Mutating a minibinder against a NIPSNAP domain protein

The target is a NIPSNAP domain-containing protein from the Terrabacteria group.

Target sequence: MRIELTRFRVREGARAKVDEWMAFLNENEDAVRETLEPEEMYVETIFHEVVDNVDYLYWYSVQGESGQSVNHSEHWLDKHHVAFWKECIDDTYPGEDLTPRVHMVPQRVEAAMVPLVCE

Starting binder: SEEMRRKAQAIKDEIEAILAGPIDYDKTFHALNKASSLVDKYSGPEKAENMKIVNEKFDQFVDIKYNGMDENAPKKVRAILRDLKEFLEENLLN

Predicted complex (target, then binder):
Amino acid sequence: MRIELTRFRVREGARAKVDEWMAFLNENEDAVRETLEPEEMYVETIFHEVVDNVDYLYWYSVQGESGQSVNHSEHWLDKHHVAFWKECIDDTYPGEDLTPRVHMVPQRVEAAMVPLVCE
Amino acid sequence: SEEMRRKAQAIKDEIEAILAGPIDYDKTFHALNKASSLVDKYSGPEKAENMKIVNEKFDQFVDIKYNGMDENAPKKVRAILRDLKEFLEENLLN
């Protein structure tokens, strides 16, 4: 199980595009869910903060070890998602990974965080 | 469905507005997002084929925006928008 929190810097002037990006994800919830299972993504939450007039996005995830990369997905939603990433994320500042210290999940919830058994 | 057709007409109107002036890449991106979302929510037997067509137009646009922004880019984007307009007319507005 991989528990990650990564901070990304938003490009100067891209806040409106970030708002469009977040609205796009929220408006296409069923398609988002279709992309999460191949990635073994059990939880993905995006947080937005403004510090000293700089926008940051924080990517929190709980993911299995064998998931597909979003960058290799042929799913239409992932294509749009990656395009939004290129528009919004300042790639001159590499993402900052925060170290998880404590991860607390009820046993019944943790037991559900397994790949679907497909037929 | 009438709601699907109404939304498809709105996207067509947006495309026509973009085509009436200099190419607006942000509005083009937005129109493509709406088109992909609309086709995805469409539950007919043509959904997979329609999604393939819209995905192809999106891929062409992204390639221009990130790899081909030159003096020919506006003309190529106009072609993409005309193709998307024709797609909406033939497949969702009939």

Every structure and outcome here is a computed prediction, and no binding has been measured.

1. Q: True or false: N33V with S36I weakens the predicted binding of the starting design, the first parent. A: True, it becomes far weaker. Binder Asn33 and Ser36, on helix 2, both hydrogen-bond to target His80. Their greasy replacements cannot, which may explain why no reliable complex emerges.

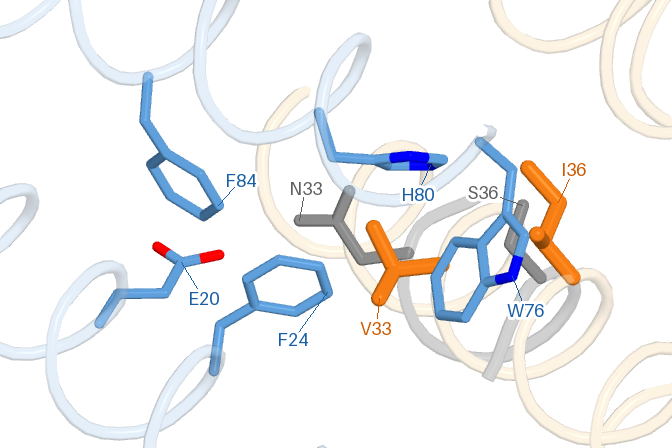
N33V and S36I (old side chains gray, new orange) with target Phe24, Trp76, His80 and Phe84 (blue). Here and below, any dashes link polar atoms that lie close in one sampled model; the description keeps to bonds found in a majority of the models.

2. Q: Is it true that F29L with M51G would leave predicted binding unaffected? A: Yes, essentially, and the parent stays. Binder Phe29 rests against target Ala83 and Phe84, whereas leucine meets target Glu87. Gly51 gives up methionine's contact from helix 3 to target Trp76, apparently a dispensable one here.

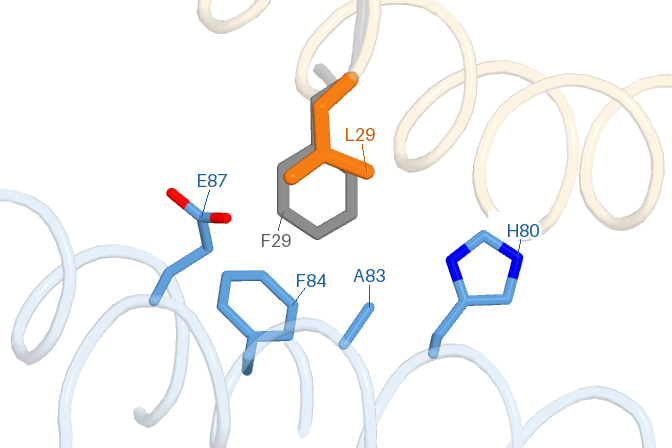
F29L with target Ala83, Phe84 and Glu87.

3. Q: Is D26Q with Y66R expected to harm binding? A: Yes, severely, leaving no trustworthy placement. In the parent, Asp26 forms a salt bridge with target Lys17, and Tyr66 lies against target Lys86. Removing a charge pair and putting arginine beside lysine could both contribute.

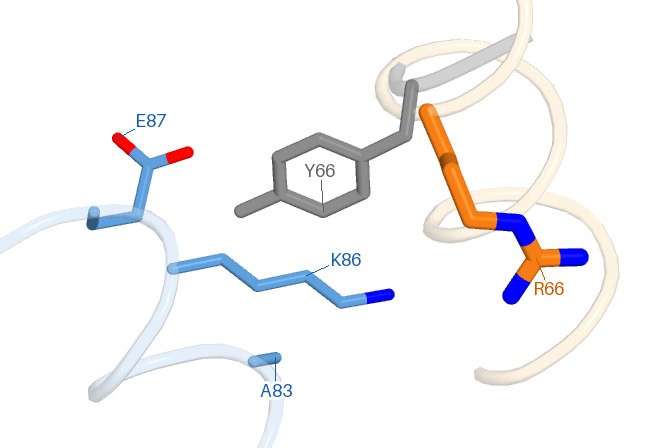
Y66R laid onto the parent's pose, with target Ala83, Lys86 and Glu87.

4. Q: True or false: F29V with H30Y makes a weaker binder in the model. A: True. Binder Val29, probably too short to reach target Ala83 and Phe84, only grazes target Lys17. Binder Tyr30 loses histidine's contact with target Glu20, and Tyr66 loses its hydrogen bond to target Glu87.

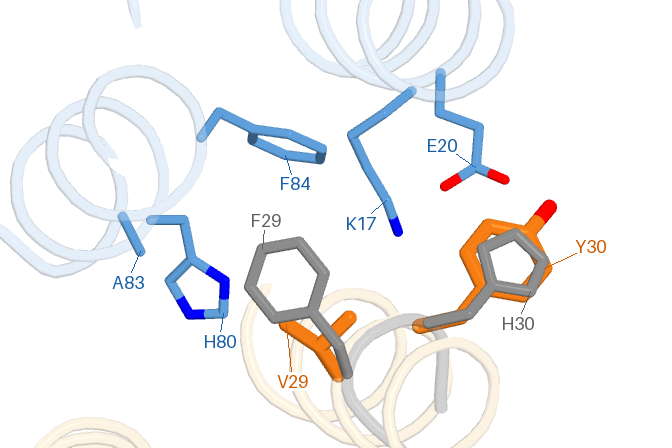
F29V and H30Y with target Lys17, Glu20, Ala83 and Phe84.

5. Q: Would A35L with K65R leave predicted binding unaffected? A: No, it rises, and this variant becomes the parent. Binder Arg65 keeps lysine's salt bridge to target Glu87 despite nearing target Lys17, and binder His30 gains a hydrogen bond to target Glu20. Position 35 has no lasting target contact either way, so any help from leucine is presumably indirect.

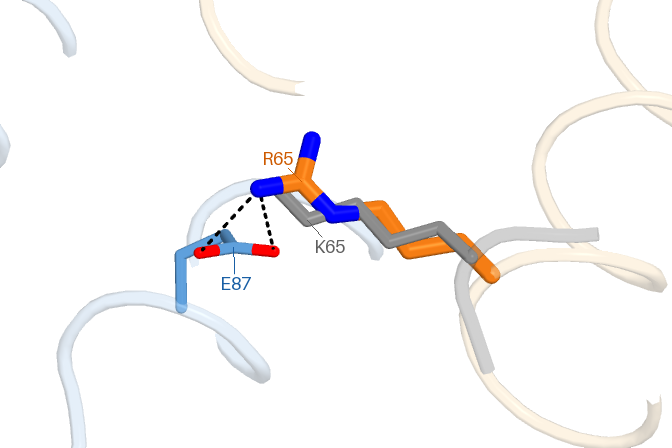
K65R with target Glu87.

6. Q: Is L32I with S37D likely to harm modelled binding? A: Yes, greatly. Binder residue 32 skims target His80 before and after, but Asp37 loses serine's hydrogen bond to target Asn28, and the binder's bond to target Glu20 also goes. A charge may fit poorly where a small hydroxyl sat.

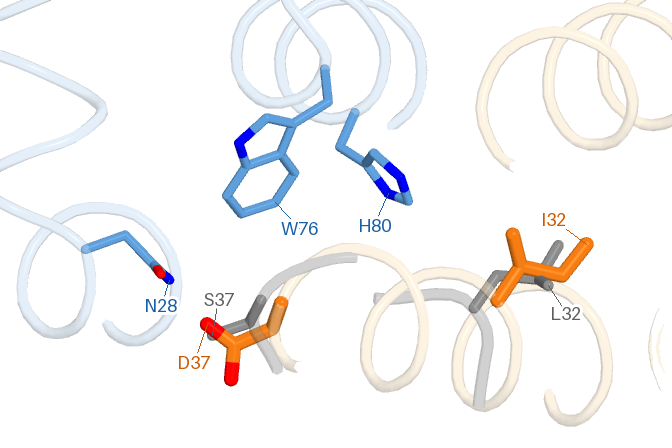
S37D and L32I with target Asn28, Trp76 and His80.

7. Q: True or false: F29Y with N33A is predicted to weaken binding. A: True, by a wide margin. Binder Tyr29 trades target Phe84 for Glu87, while Ala33 keeps target Phe24 but loses His80 and Phe84. Both mutations withdraw from the target's aromatic patch, so either could be responsible.

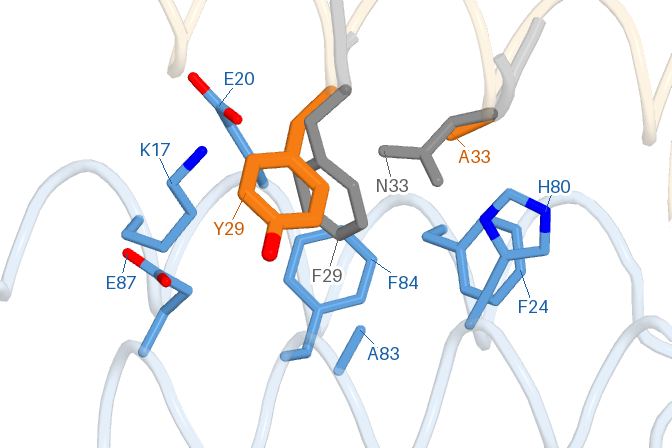
F29Y and N33A with target Phe24, His80, Phe84 and Glu87.

8. Q: Is it true that N33I with N55V would leave computed binding unchanged? A: No, it drops. Binder Val55 still meets target Trp76 and Lys79, although binder Phe58 loses the latter. Ile33 covers target Phe24, His80 and Phe84 as asparagine does, but without the hydrogen bond, suggesting that packing alone is not enough.

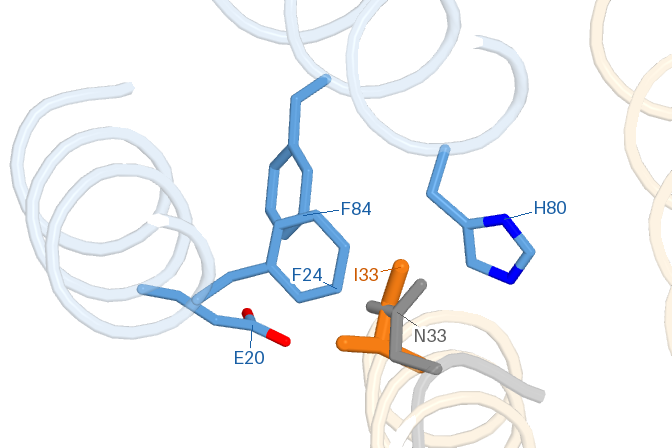
N33I with target Phe24, His80 and Phe84.

9. Q: Is H30S with N55T expected to harm binding? A: No, it is predicted to help, and both mutations join the parent. Binder Ser30 preserves the hydrogen bond to target Glu20, while Thr55 keeps target Lys79 and releases Trp76. Binder Phe29 now also reaches target Lys17, perhaps given room by its smaller neighbor.

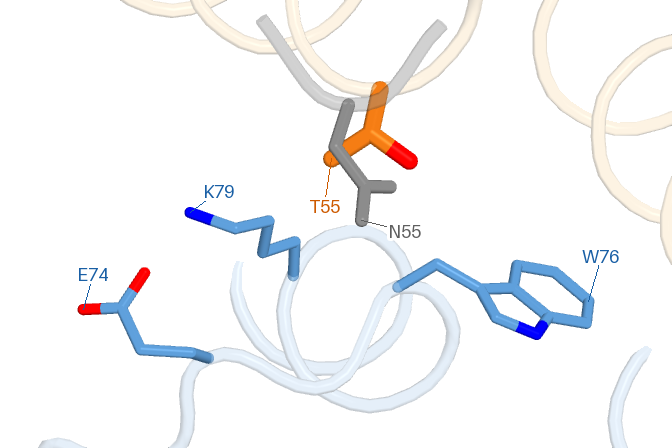
N55T with target Glu74, Trp76 and Lys79.

10. Q: True or false: F58T with Y66E lowers predicted affinity. A: True, sharply, and the binder cannot be placed reliably. Helix 3 loses the Phe58 ring from target Lys79, His80 and Ala83, and the Tyr66 ring from target Lys86 and Glu87. Smaller polar residues probably cannot cover that surface.

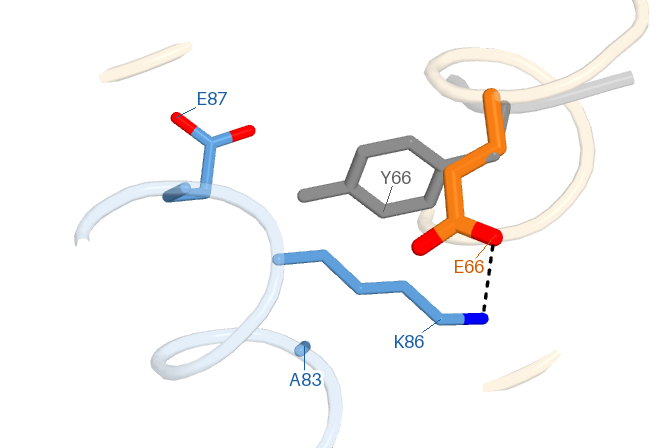
Y66E with target Ala83, Lys86 and Glu87.

11. Q: Would V62A with Y66E leave predicted binding unaffected? A: No, it falls. Binder Ala62 loses valine's faint contact with target Ala83, and Glu66 exchanges tyrosine's packing and hydrogen bonds for a salt bridge to target Lys86. The loss is milder than in step 10, which shares Y66E, implying that binder Phe58 matters more than Val62.

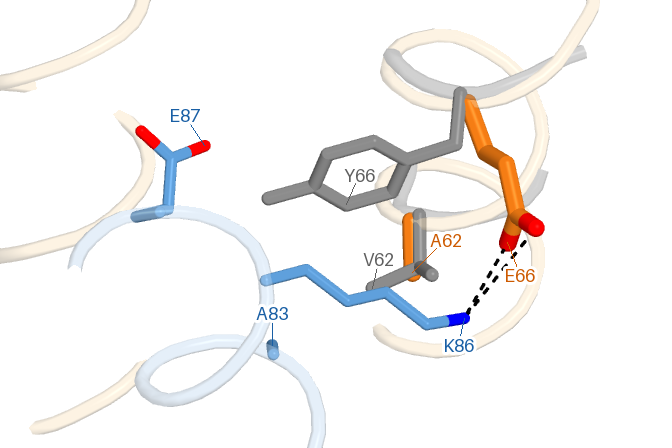
Y66E and V62A with target Ala83, Lys86 and Glu87.

12. Q: Is Y66F with K76R likely to harm modelled binding? A: No, it improves, giving a new parent. Binder Phe66 forfeits hydrogen bonds to target Glu87 and the Ala83 backbone, yet nestles against both residues and Lys86, so the hydroxyl seems unnecessary. Binder residue 76, on helix 4, stays off the interface, though an indirect contribution is possible.

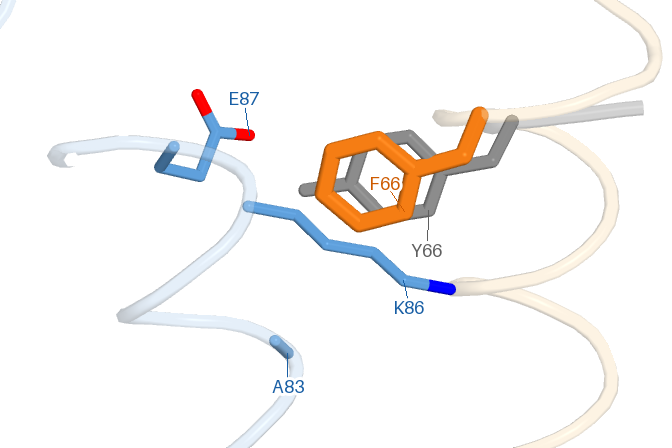
Y66F with target Ala83, Lys86 and Glu87.

13. Q: True or false: N33S with F66W weakens predicted binding. A: False; it barely shifts, and the parent is retained. Binder Ser33 loses target Phe84 but keeps Phe24 and the His80 hydrogen bond, plausibly the essential feature. Binder Trp66 still covers target Lys86 and Glu87, though not Ala83.

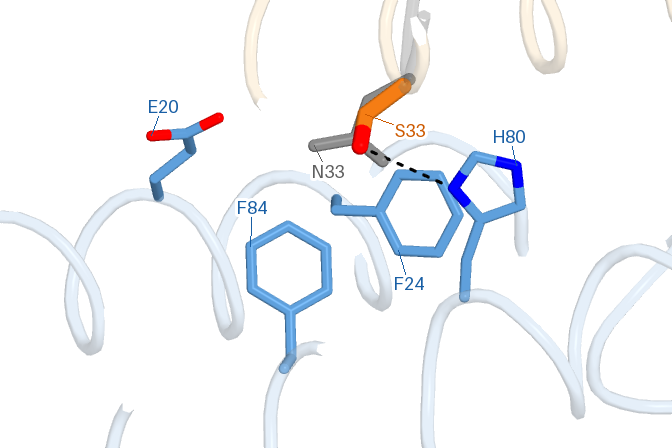
N33S with target Phe24, His80 and Phe84.

14. Q: Is it true that F29Y with D40I would leave computed binding unaffected? A: No, it plunges, with no dependable bound structure. Isoleucine cannot supply binder Asp40's hydrogen bond to target Trp76, and tyrosine's hydroxyl may be unwelcome beside target Ala83 and Phe84.

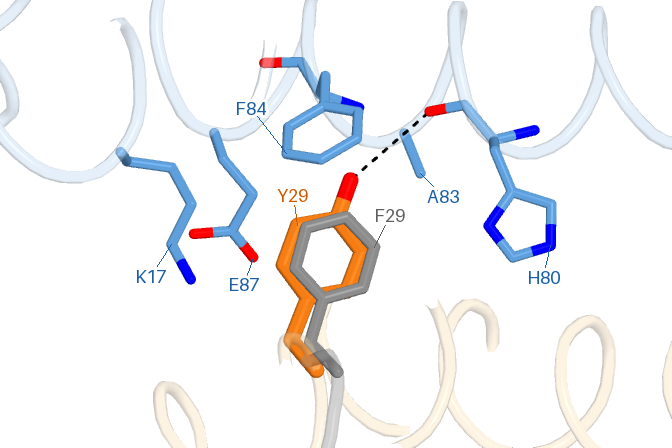
F29Y with target Lys17, Ala83 and Phe84.

15. Q: Is F29L with L32P expected to harm binding? A: Yes, badly. Binder Leu29 leaves target Lys17, Ala83 and Phe84 and merely brushes Glu87. The salt bridge to target Lys17 and hydrogen bond to Glu20 also vanish. Binder residue 32 still skims target His80, but since step 2 tolerates F29L, proline distorting helix 2 is the likelier cause.

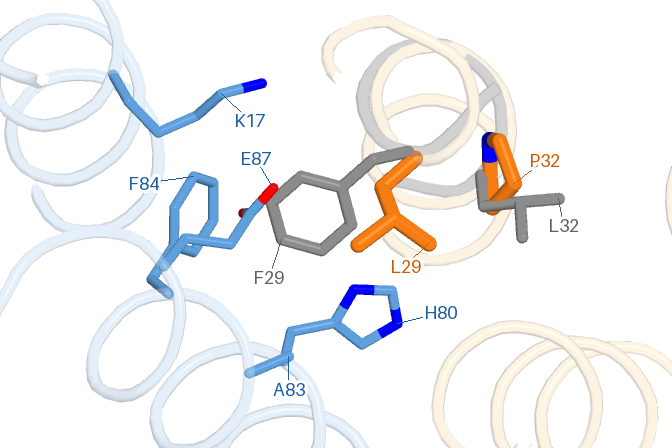
F29L and L32P with target Lys17, His80, Phe84 and Glu87.

16. Q: True or false: F29L with F58K makes a weaker binder in the model. A: True, far weaker, with no convincing docked arrangement. Both binder rings beside target Ala83 are removed, and Lys58 may also be repelled by target Lys79.

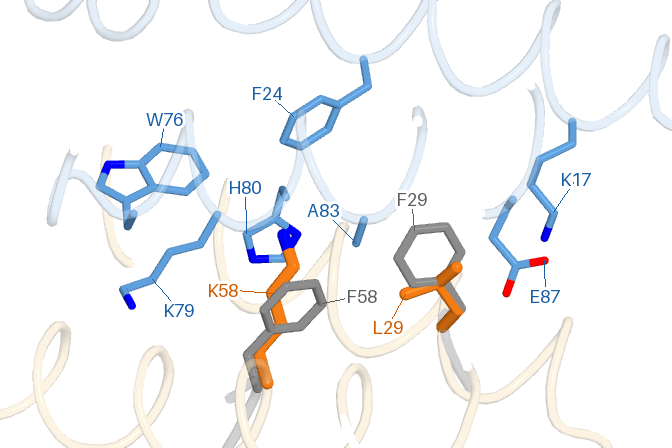
F29L and F58K laid onto the parent's pose, with target Lys79, His80 and Ala83.

17. Q: Would F29D with S36T leave predicted binding unaffected? A: No, it drops steeply, and the binder's placement becomes uncertain. Asp29 would bring a charge to nonpolar target Ala83 and Phe84. Threonine's extra methyl may also crowd the spot where binder Ser36 meets target Trp76 and His80.

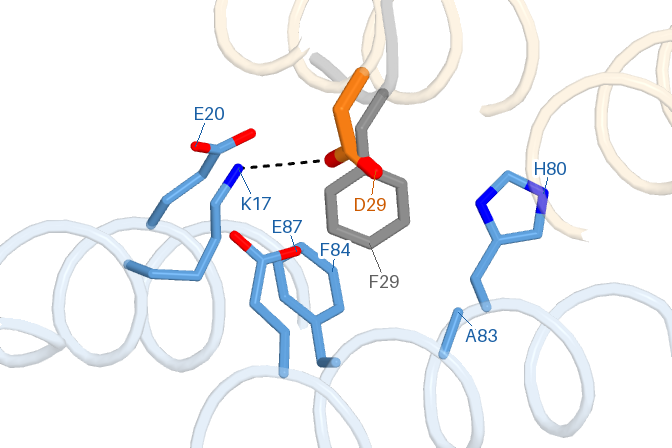
F29D with target Lys17, Ala83, Phe84 and Glu87.

The best design comes from step 12. It carries H30S, A35L, N55T, K65R, Y66F and K76R, and is predicted to bind far better than the start.

Final binder: SEEMRRKAQAIKDEIEAILAGPIDYDKTFSALNKLSSLVDKYSGPEKAENMKIVTEKFDQFVDIRFNGMDENAPKRVRAILRDLKEFLEENLLN

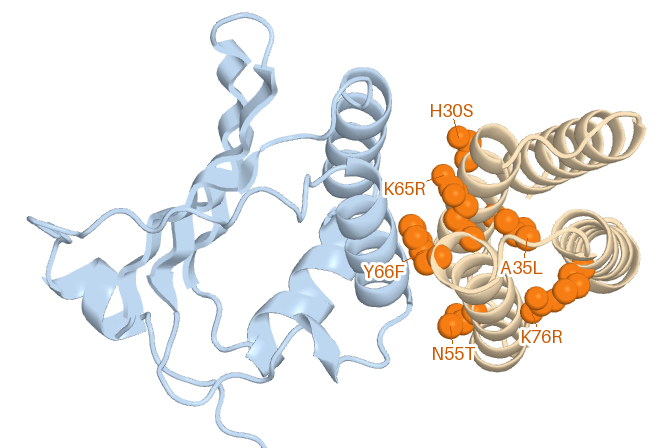
The final complex, with the target pale blue, the binder pale orange and side chains that differ from the start as orange spheres.

The predictions favor aromatic rings at binder positions 29, 58 and 66, laid along the helical target surface from Lys79 to Glu87. Phenylalanine suits all three, with leucine at 29 and tryptophan at 66 each tolerated in one pairing. They also favor small hydrogen-bonding side chains on helix 2: asparagine or serine at 33 and serine at 36 for target His80, serine at 30 for target Glu20, and serine at 37 for target Asn28. Around these, binder Asp26, Asp59 and Arg65 pair with target Lys17, Lys79 and Glu87, respectively, and binder Asp40 bonds to target Trp76.

Because the mutations come in pairs, each single preference is an inference. On that footing, the predictions argue against replacing the rings with charged residues, swapping hydrogen-bonding side chains for purely greasy ones, using valine or tyrosine at 29, and putting proline inside helix 2.